# An antibody Fv against a bacterial DUF433 protein

The surface this antibody covers on its target, a bacterial DUF433 domain-containing protein, combines short helices with neighbouring loops. It offers exposed acids, a tyrosine-lined hydrophobic patch and a stretch rich in arginine and threonine. Every structure and binding outcome described here comes from prediction, not experiment.

Target: MPDELMTREVERLIAGLGAGIESSPEVCGGEPCVAGTRITVRTLEQYRRQGLTEAQLLDAYPALRATDLVNAWAYVAAHPGEVERLIREDEEA

Starting Fv: VH: EVQLVESGGGVVQPGGSLRLSCAASGFTISEDPMHWVRQAPGKGLEWVSVISRSGNFLYYADSVKGRFSISRDDSKNSLYLQMNSLRTEDTALYYCAKTDVDLYDRYSDPDFAMDVWGQGTTVTVSS VL: QSVLTQPPSASGTPGQRVTISCSGSSSNIGSLGVNWYQQLPGTAPKLLIYSNNQRPSGVPDRFSGSKSGTSASLAISGLQSEDEADYYCAANPILFVAVFGGGTKLTVL

Computed backbone of the complex, before any changes:
Amino acid sequence: MPDELMTREVERLIAGLGAGIESSPEVCGGEPCVAGTRITVRTLEQYRRQGLTEAQLLDAYPALRATDLVNAWAYVAAHPGEVERLIREDEEA
Amino acid sequence: EVQLVESGGGVVQPGGSLRLSCAASGFTISEDPMHWVRQAPGKGLEWVSVISRSGNFLYYADSVKGRFSISRDDSKNSLYLQMNSLRTEDTALYYCAKTDVDLYDRYSDPDFAMDVWGQGTTVTVSS
Amino acid sequence: QSVLTQPPSASGTPGQRVTISCSGSSSNIGSLGVNWYQQLPGTAPKLLIYSNNQRPSGVPDRFSGSKSGTSASLAISGLQSEDEADYYCAANPILFVAVFGGGTKLTVL
């Protein structure tokens, strides 16, 4: 089953890059969000760029845990073009 | 029953000071962000200030920044607004309100809606 | 800071459906939820809709909300005379910092 093993490895790599982050058309228009929430990676990155700290974010969003922020930042690092486009589109709407 | 009751309003001259109080009951005031919102006579709602659940983060509307100070006394379960250098445009009915942080889950878009409001206390700034 | 724009007034007759619009920008209505408040004459505001379309306990299902892009809408079906009030939309440009729309005076004819 080499094709199925290769598919599992690709799926595992994708999961590792975006662990705890989901994209669904029915949630936030398909934007990547922290799993189990509707808090988008784009919104968190915009806050981080505005100088908000993780302490401020965790205080504001009790549904978030520190690992959710780690996963969101990992997603930004792995998908910088997508996140930058989403930020630009949000600011220009 | 969750309730917020404001007090401390009154009549003051421009440049004066007032301290508003908001007594909370039915919940622990440090569990939720707490807001002040005002409404000038015949006008709409204007958000004024918020203190975070931890009490570590305070935010103000530009119109009041540097003149107003929000604070909380957890032992009295009370929110305060210290208003200094008052101006005639600060004349309004002042409400306290709380955000219910438990409204946010997988099925709701996050927001910081104010689910409980007090009756308000009137501040009049006139010469 | 961006202002949320609402029509200053709206009207309907009992039993009709009325909608109240709220227009903002990506800096306020964007990806965060929009909430709506009802203010009856001489009373404090009451939360009517949160997270775009969710009703708090005790709010009748004839009140509904929606959001599309940077615009939001409150719909009132089966209009009743006690629905005559001011209605405010609100959004959160950054964390729990709030902005309100200018308000809409709803008249039931």

Numbering runs sequentially along each chain, not by an antibody scheme. Residues marked heavy or light are the binder's, and all others are the target's. At the outset, CDR-H2 gathers around Asp59, CDR-H3 reaches from Pro62 to Arg38, CDR-L3 covers Tyr47, Leu52 and Ala60, and CDR-L1 meets Thr43 and Glu91. Each round modifies the current lead and is compared with it.

## The heavy loops and their light-chain neighbours

Round 1 replaces heavy Tyr107, which grazes Arg38, with Asn, and light Gly33, which has no stable contact, with Lys. The design ranks higher, and both replacements carry forward. Heavy Asn107 only brushes Cys28 and light Lys33 finds no partner, but the pose shifts. CDR-H3 trades its salt bridges to Glu22 and Arg38 for backbone hydrogen bonds to Cys28 and Arg38, and heavy Tyr104 settles against Arg38. The gain may come from this reseating.

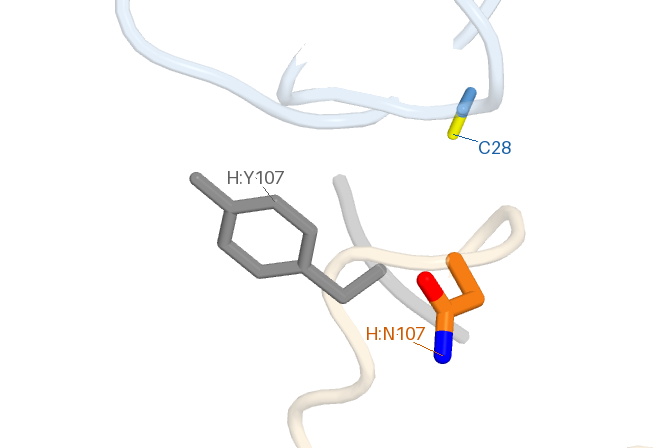
Heavy Tyr107 to Asn near Cys28, with the old binder overlaid on the new pose, the old side chain gray, the new one orange and the target blue. In every panel, a dashed line is a polar contact in that particular model; the discussion ignores those that don't recur across predictions.

In round 2, heavy Ser52, hydrogen-bonded to Asp59, becomes Arg, and light Ser31, now resting on Asp90 and Glu91, becomes Asp. The ranking is about level, so the current lead stays. The arginine forms a salt bridge with Asp59, but the pose moves, heavy Arg53 and heavy Ser54 lose bonds to that residue, and light Asp31 leaves the target. Gains and losses seem to cancel.

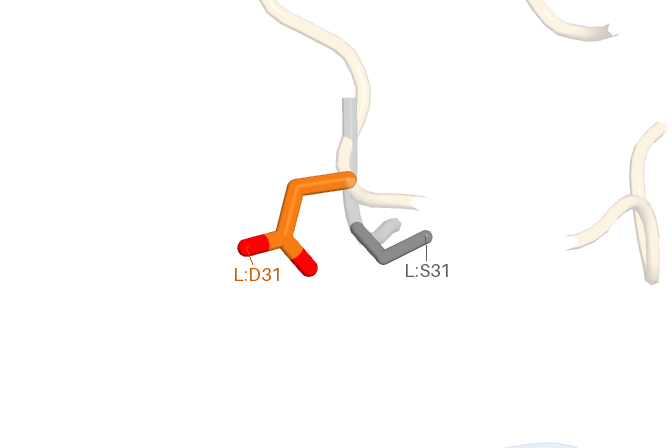
Light Ser31 to Asp, overlaid on the new pose, with no target residue close enough to draw.

Round 3 takes heavy Tyr104, on Arg38, to Trp, and heavy Pro110, on Ile39 and Tyr61, to Asn. This pair ranks lower. The tryptophan makes no lasting contact, while the asparagine moves to Thr43 and Tyr47. A flexible polar residue is plausibly a poor substitute for proline against that hydrophobic surface.

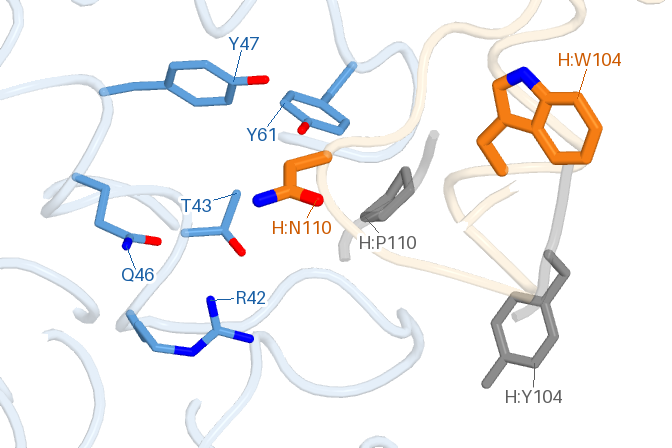
Heavy Pro110 to Asn and heavy Tyr104 to Trp, overlaid on the new pose, with Arg42, Thr43, Gln46, Tyr47 and Tyr61.

Round 4 changes heavy Phe57 to Met, heavy Arg106 to Ile, light Pro93 to Ala and light Leu95 to Val. Heavy Phe57 lies on Ala55, Gln56 and Asp59, heavy Arg106 bonds backbone to backbone with Cys28, and light Pro93 skims Gln50. Light Leu95 covers Tyr47, Leu52, Gln56 and Ala60, with a backbone bond to Tyr47. The result ranks lower. Methionine keeps its partners, but valine loses Gln56 and the Tyr47 bond, and alanine loses touch. In a shifted pose, heavy Ile106 meets Pro62 and CDR-H3 gives up contacts with Cys28, Arg38 and Thr40, a likely cost.

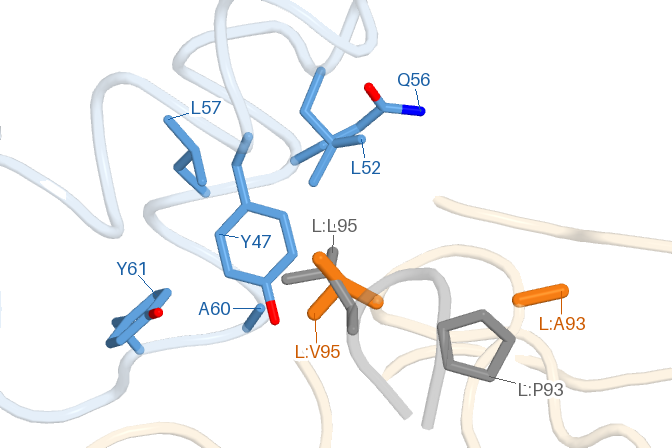
Light Leu95 to Val and light Pro93 to Ala, with Tyr47, Leu52, Gln56 and Ala60.

## Around Thr40, Arg42 and Tyr47

Round 5 replaces heavy Tyr59, hydrogen-bonded to Gln56, with Ile, and heavy Asp109, hydrogen-bonded to Thr40 and Thr43, with Arg. The design ranks lower. Isoleucine loses Gln56. The arginine reaches Asp90 but sits close to the like charge of Arg42, and CDR-H3 loses its backbone bonds as the pose shifts. Either the repulsion or the missing hydrogen bonds could be responsible.

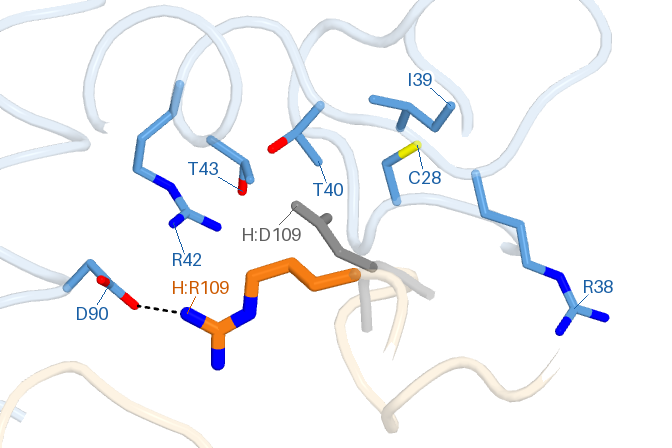
Heavy Asp109 to Arg, with Thr40, Arg42, Thr43 and Asp90.

Round 6 takes the same heavy Asp109 to Glu, along with light Ile94, which lies against Leu52, to Asn. This design ranks higher and becomes the current lead. Glutamate keeps both threonine bonds and adds a salt bridge to Arg42, presumably through its longer reach. Light Asn94 only brushes Leu52, and backbone bonds to Cys28 and Tyr47 lapse. The salt bridge is the likeliest benefit, though it is not tested alone.

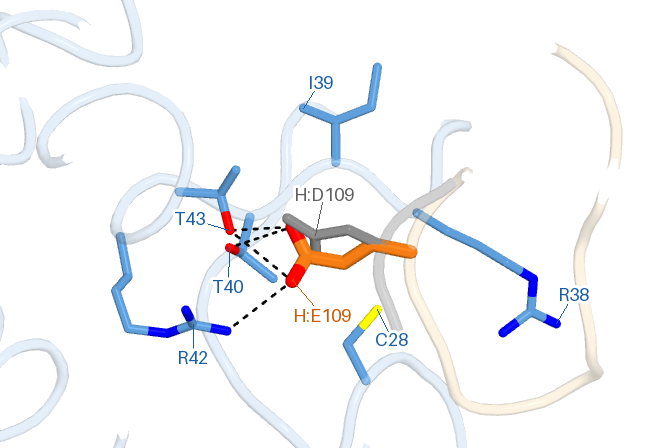
Heavy Asp109 to Glu, with Thr40, Arg42 and Thr43.

In round 7, light Ser31, against Glu91, becomes Gly, and light Leu95, on Tyr47, Leu52, Ala60 and Tyr61, becomes Pro. The pair ranks higher and is kept. Glycine just skims Asp90 and Glu91, while proline retains all but Tyr61. Added contacts do not explain the gain, but proline may stiffen CDR-L3 in a shape suited to the patch.

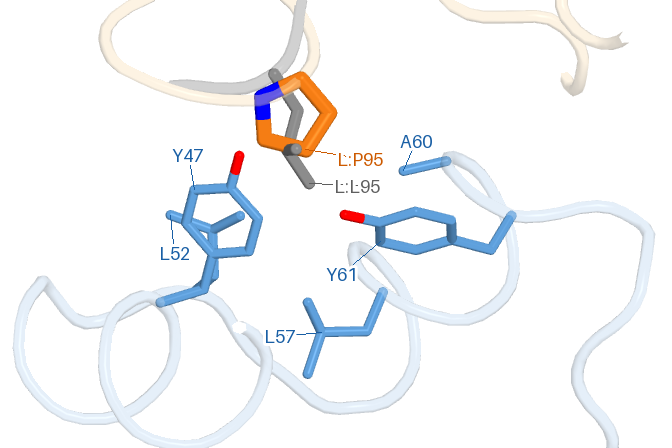
Light Leu95 to Pro, with Tyr47, Leu52, Ala60 and Tyr61.

## From Cys28 across to Tyr61

Round 8 changes heavy Ser54 to Ala, heavy Tyr59 to Thr, heavy Asn107 to His and heavy Pro110 to Phe. The first three hydrogen-bond to Asp59, Gln56 and the Cys28 backbone respectively, and the proline rests on Ile39 and Tyr61. The combination ranks lower. Alanine keeps only a backbone bond to Asp59, and the other replacements make no stable contact. The cost may well be shared among them.

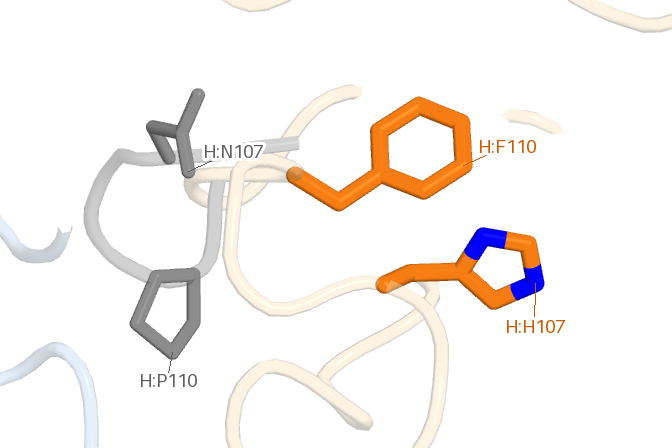
Heavy Pro110 to Phe and heavy Asn107 to His, overlaid on the new pose, with no target residue near enough to show.

Round 9 replaces heavy Asn107, backbone-bonded to Cys28, with Arg, and heavy Ser108, which grazes Cys28 and Arg38, with Gly. It ranks lower. The arginine pairs with the target's Glu31 but approaches Arg42, and the Cys28 bond is gone. Glycine still brushes Arg38 and may leave the loop too loose.

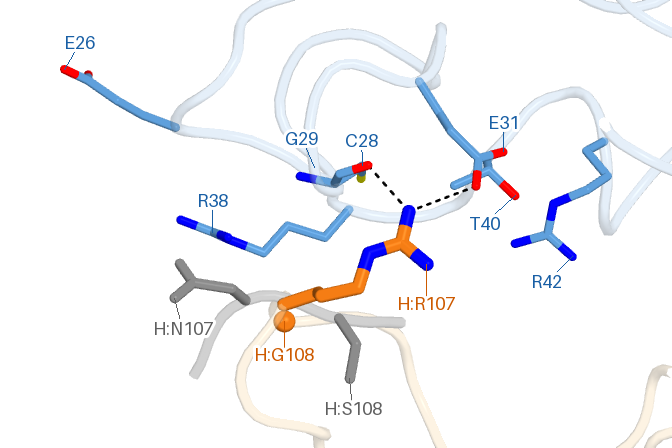
Heavy Asn107 to Arg and heavy Ser108 to Gly, with Cys28, Glu31, Arg38 and Arg42 of the target.

Round 10 takes heavy Phe112, on Tyr61, to Trp, and light Asn94, now against Leu52, to Tyr. This design ranks far lower. Both rings add hydrogen bonds, tryptophan to Tyr47 and tyrosine to Gln56, yet light Pro95 loses Ala60 and light Phe96 loses Gln56. The extra bulk probably unseats CDR-L3.

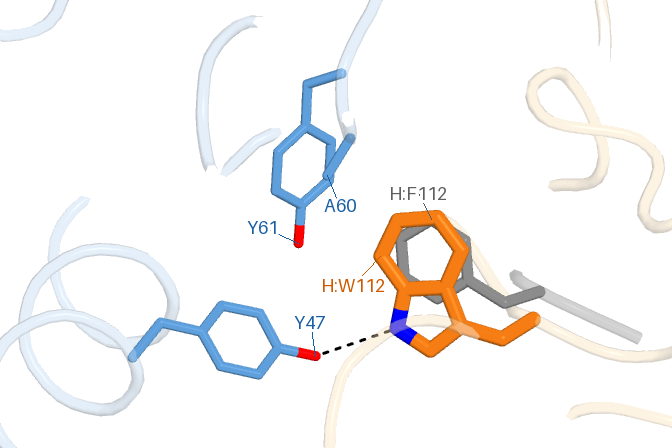
Heavy Phe112 to Trp, with Tyr47, Ala60 and Tyr61.

In round 11, heavy Phe57, on Ala55, Gln56 and Asp59, becomes Ile, and heavy Tyr104, on Arg38, becomes Leu. The ranking hardly moves, and the current lead stands. Isoleucine keeps Gln56 and Asp59. Leucine leaves the target, heavy Pro110 picks up Arg38, and the Cys28 bond lapses. Neither aromatic ring appears essential.

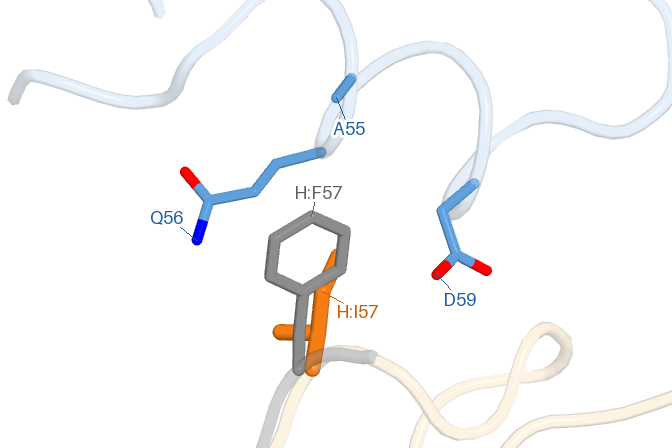
Heavy Phe57 to Ile, with Ala55, Gln56 and Asp59.

Round 12 changes heavy Tyr104, still on Arg38, to Trp, and light Asn94, on Leu52, to Glu. The outcome ranks lower. Tryptophan again finds no partner, glutamate only brushes Tyr47, and the Cys28 bond is lost. An unpaired charge may be unwelcome beside the hydrophobic patch, though tryptophan could also contribute.

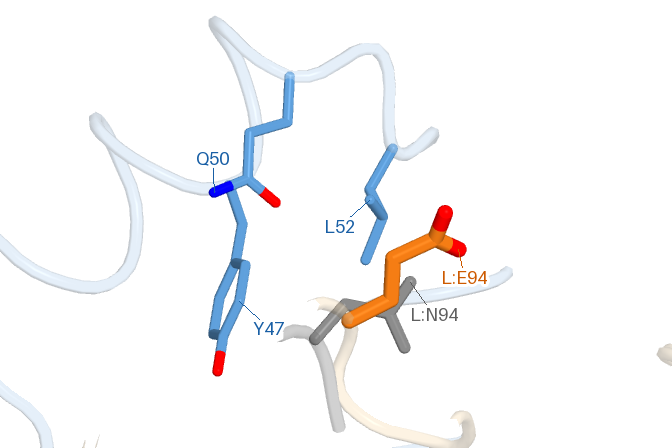
Light Asn94 to Glu, with Tyr47, Gln50 and Leu52.

Round 13 takes heavy Asp102, which has no stable contact, to Glu, and heavy Ser108, skimming Cys28 and Arg38, to Gly. These replacements rank lower. Glutamate stays off the target and glycine brushes only Arg38. Such small contact changes explain little, so the cause may lie in the loop's own conformation.

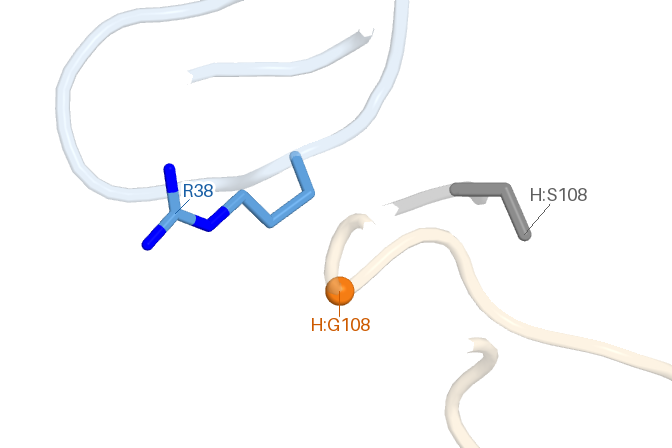
Heavy Ser108 to Gly, overlaid on the new pose, beside Arg38.

## Asp59 and the rim of the site

Round 14 changes heavy Ser54 to Phe, heavy Tyr59 to Val, heavy Arg106 to Trp and heavy Glu109 to Met. The serine bonds to Asp59, the tyrosine to Gln56, and the glutamate to Arg42 and Thr43, while the arginine is now free. The design ranks far lower. The pose shifts, with phenylalanine on Asp59, tryptophan on Pro62, methionine on Thr43 and valine out of contact. Packing apparently cannot make up for the lost salt bridge and side-chain hydrogen bonds.

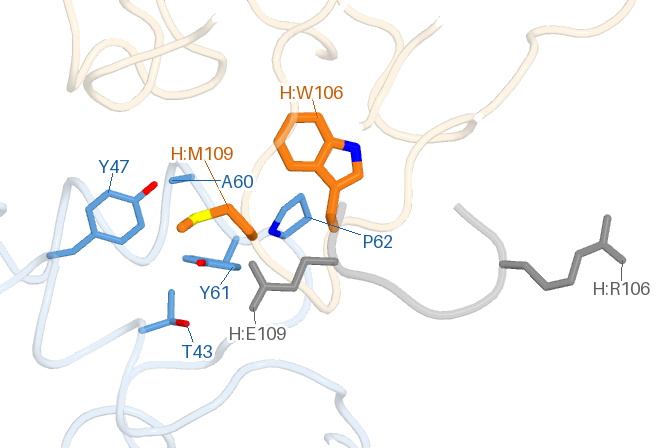
Heavy Glu109 to Met and heavy Arg106 to Trp, overlaid on the new pose, with Thr43, Tyr47, Tyr61 and Pro62.

Round 15 pairs heavy Arg53 to Tyr with heavy Ser108 to Gly. The arginine hydrogen-bonds to Asp59 and lies on Pro62, and the serine grazes Cys28 and Arg38. The pair ranks lower. Tyrosine rests on Asp59 and Pro62 without bonding, heavy Ser54 loses its backbone bond, and heavy Val101 leaves Pro62. The thinner network is a plausible cause, but the glycine, again just brushing Arg38, recurs in lower-ranked designs.

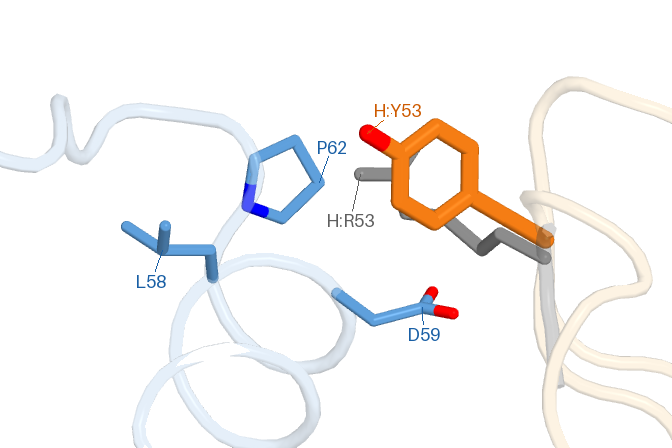
Heavy Arg53 to Tyr, with Leu58, Asp59 and Pro62.

Round 16 takes heavy Tyr104 to Ser, heavy Asn107 to Arg, light Asn28 to Lys and light Pro93 to Leu. Beforehand, the first lies on Arg38, the second bonds to the Cys28 backbone, the third is free, and the fourth skims Tyr47 and Gln50. This design ranks higher, and all the replacements carry forward. Serine and lysine make no stable contact, leucine skims the same residues, and heavy Pro110 takes up Arg38. The contacts do not explain the gain, though added positive charge may suit this acidic target. Heavy Arg107 keeps the Cys28 bond this time, hinting that the glycine was the trouble in round 9.

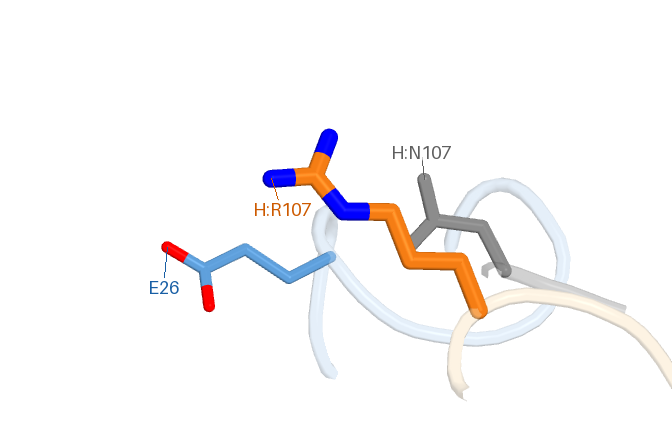
Heavy Asn107 to Arg, near Glu26.

Round 17 changes heavy Ser54 to Tyr, light Gly30 to Ala, light Gly31 to Val and light Leu93 to Met. The serine bonds to Asp59, both glycines graze Asp90 and Glu91, and the leucine skims Tyr47 and Gln50. The result ranks lower. Valine settles on Glu91, while alanine and methionine stay peripheral. Tyrosine lies on Asp59 but keeps only the backbone bond, and the missing serine hydroxyl is a likely cost, as in rounds 8 and 14.

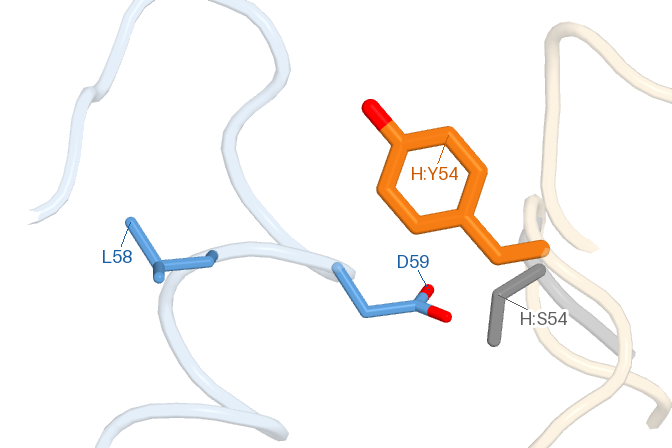
Heavy Ser54 to Tyr, with Leu58 and Asp59.

## What the target wants from a binder

The best design is that of round 16, which ranks far higher than the start and has a confidently predicted interface. It carries heavy Ser104, Arg107 and Glu109, and light Lys28, Gly31, Lys33, Leu93, Asn94 and Pro95.

Final Fv: VH: EVQLVESGGGVVQPGGSLRLSCAASGFTISEDPMHWVRQAPGKGLEWVSVISRSGNFLYYADSVKGRFSISRDDSKNSLYLQMNSLRTEDTALYYCAKTDVDLSDRRSEPDFAMDVWGQGTTVTVSS VL: QSVLTQPPSASGTPGQRVTISCSGSSSKIGGLKVNWYQQLPGTAPKLLIYSNNQRPSGVPDRFSGSKSGTSASLAISGLQSEDEADYYCAANLNPFVAVFGGGTKLTVL

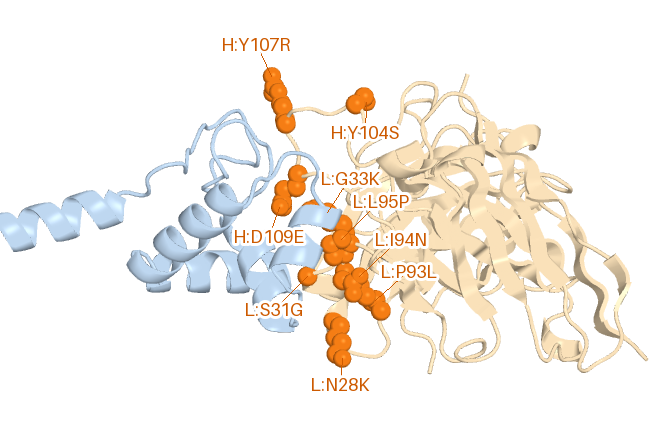
The final complex, with the target pale blue, the binder pale orange and side chains that differ from the start as orange spheres.

Replacements always come in groups, so preferences at single positions are inferences. The predictions favor hydrogen-bond donors around Asp59, supplied by heavy Ser52, Arg53 and Ser54, with heavy Tyr59 bonding to Gln56 and a hydrophobic side chain at heavy 57. They favor an acid at heavy 109, preferably glutamate, that reaches Thr40, Arg42 and Thr43. Nearby, CDR-H3 meets Cys28 and Arg38 largely through its backbone, with serine preferred to glycine at heavy 108. The hydrophobic surface of Ile39, Tyr47, Leu52, Ala60 and Tyr61 suits heavy Pro110 and Phe112 and light Pro95 and Phe96, with a small neutral residue at light 94.

The predictions argue against losing the hydroxyls at heavy 54 and 59, removing or reversing the charge at heavy 109, and crowding the patch with larger rings. Heavy 104 needs no target contact, and tryptophan there appears only in lower-ranked designs.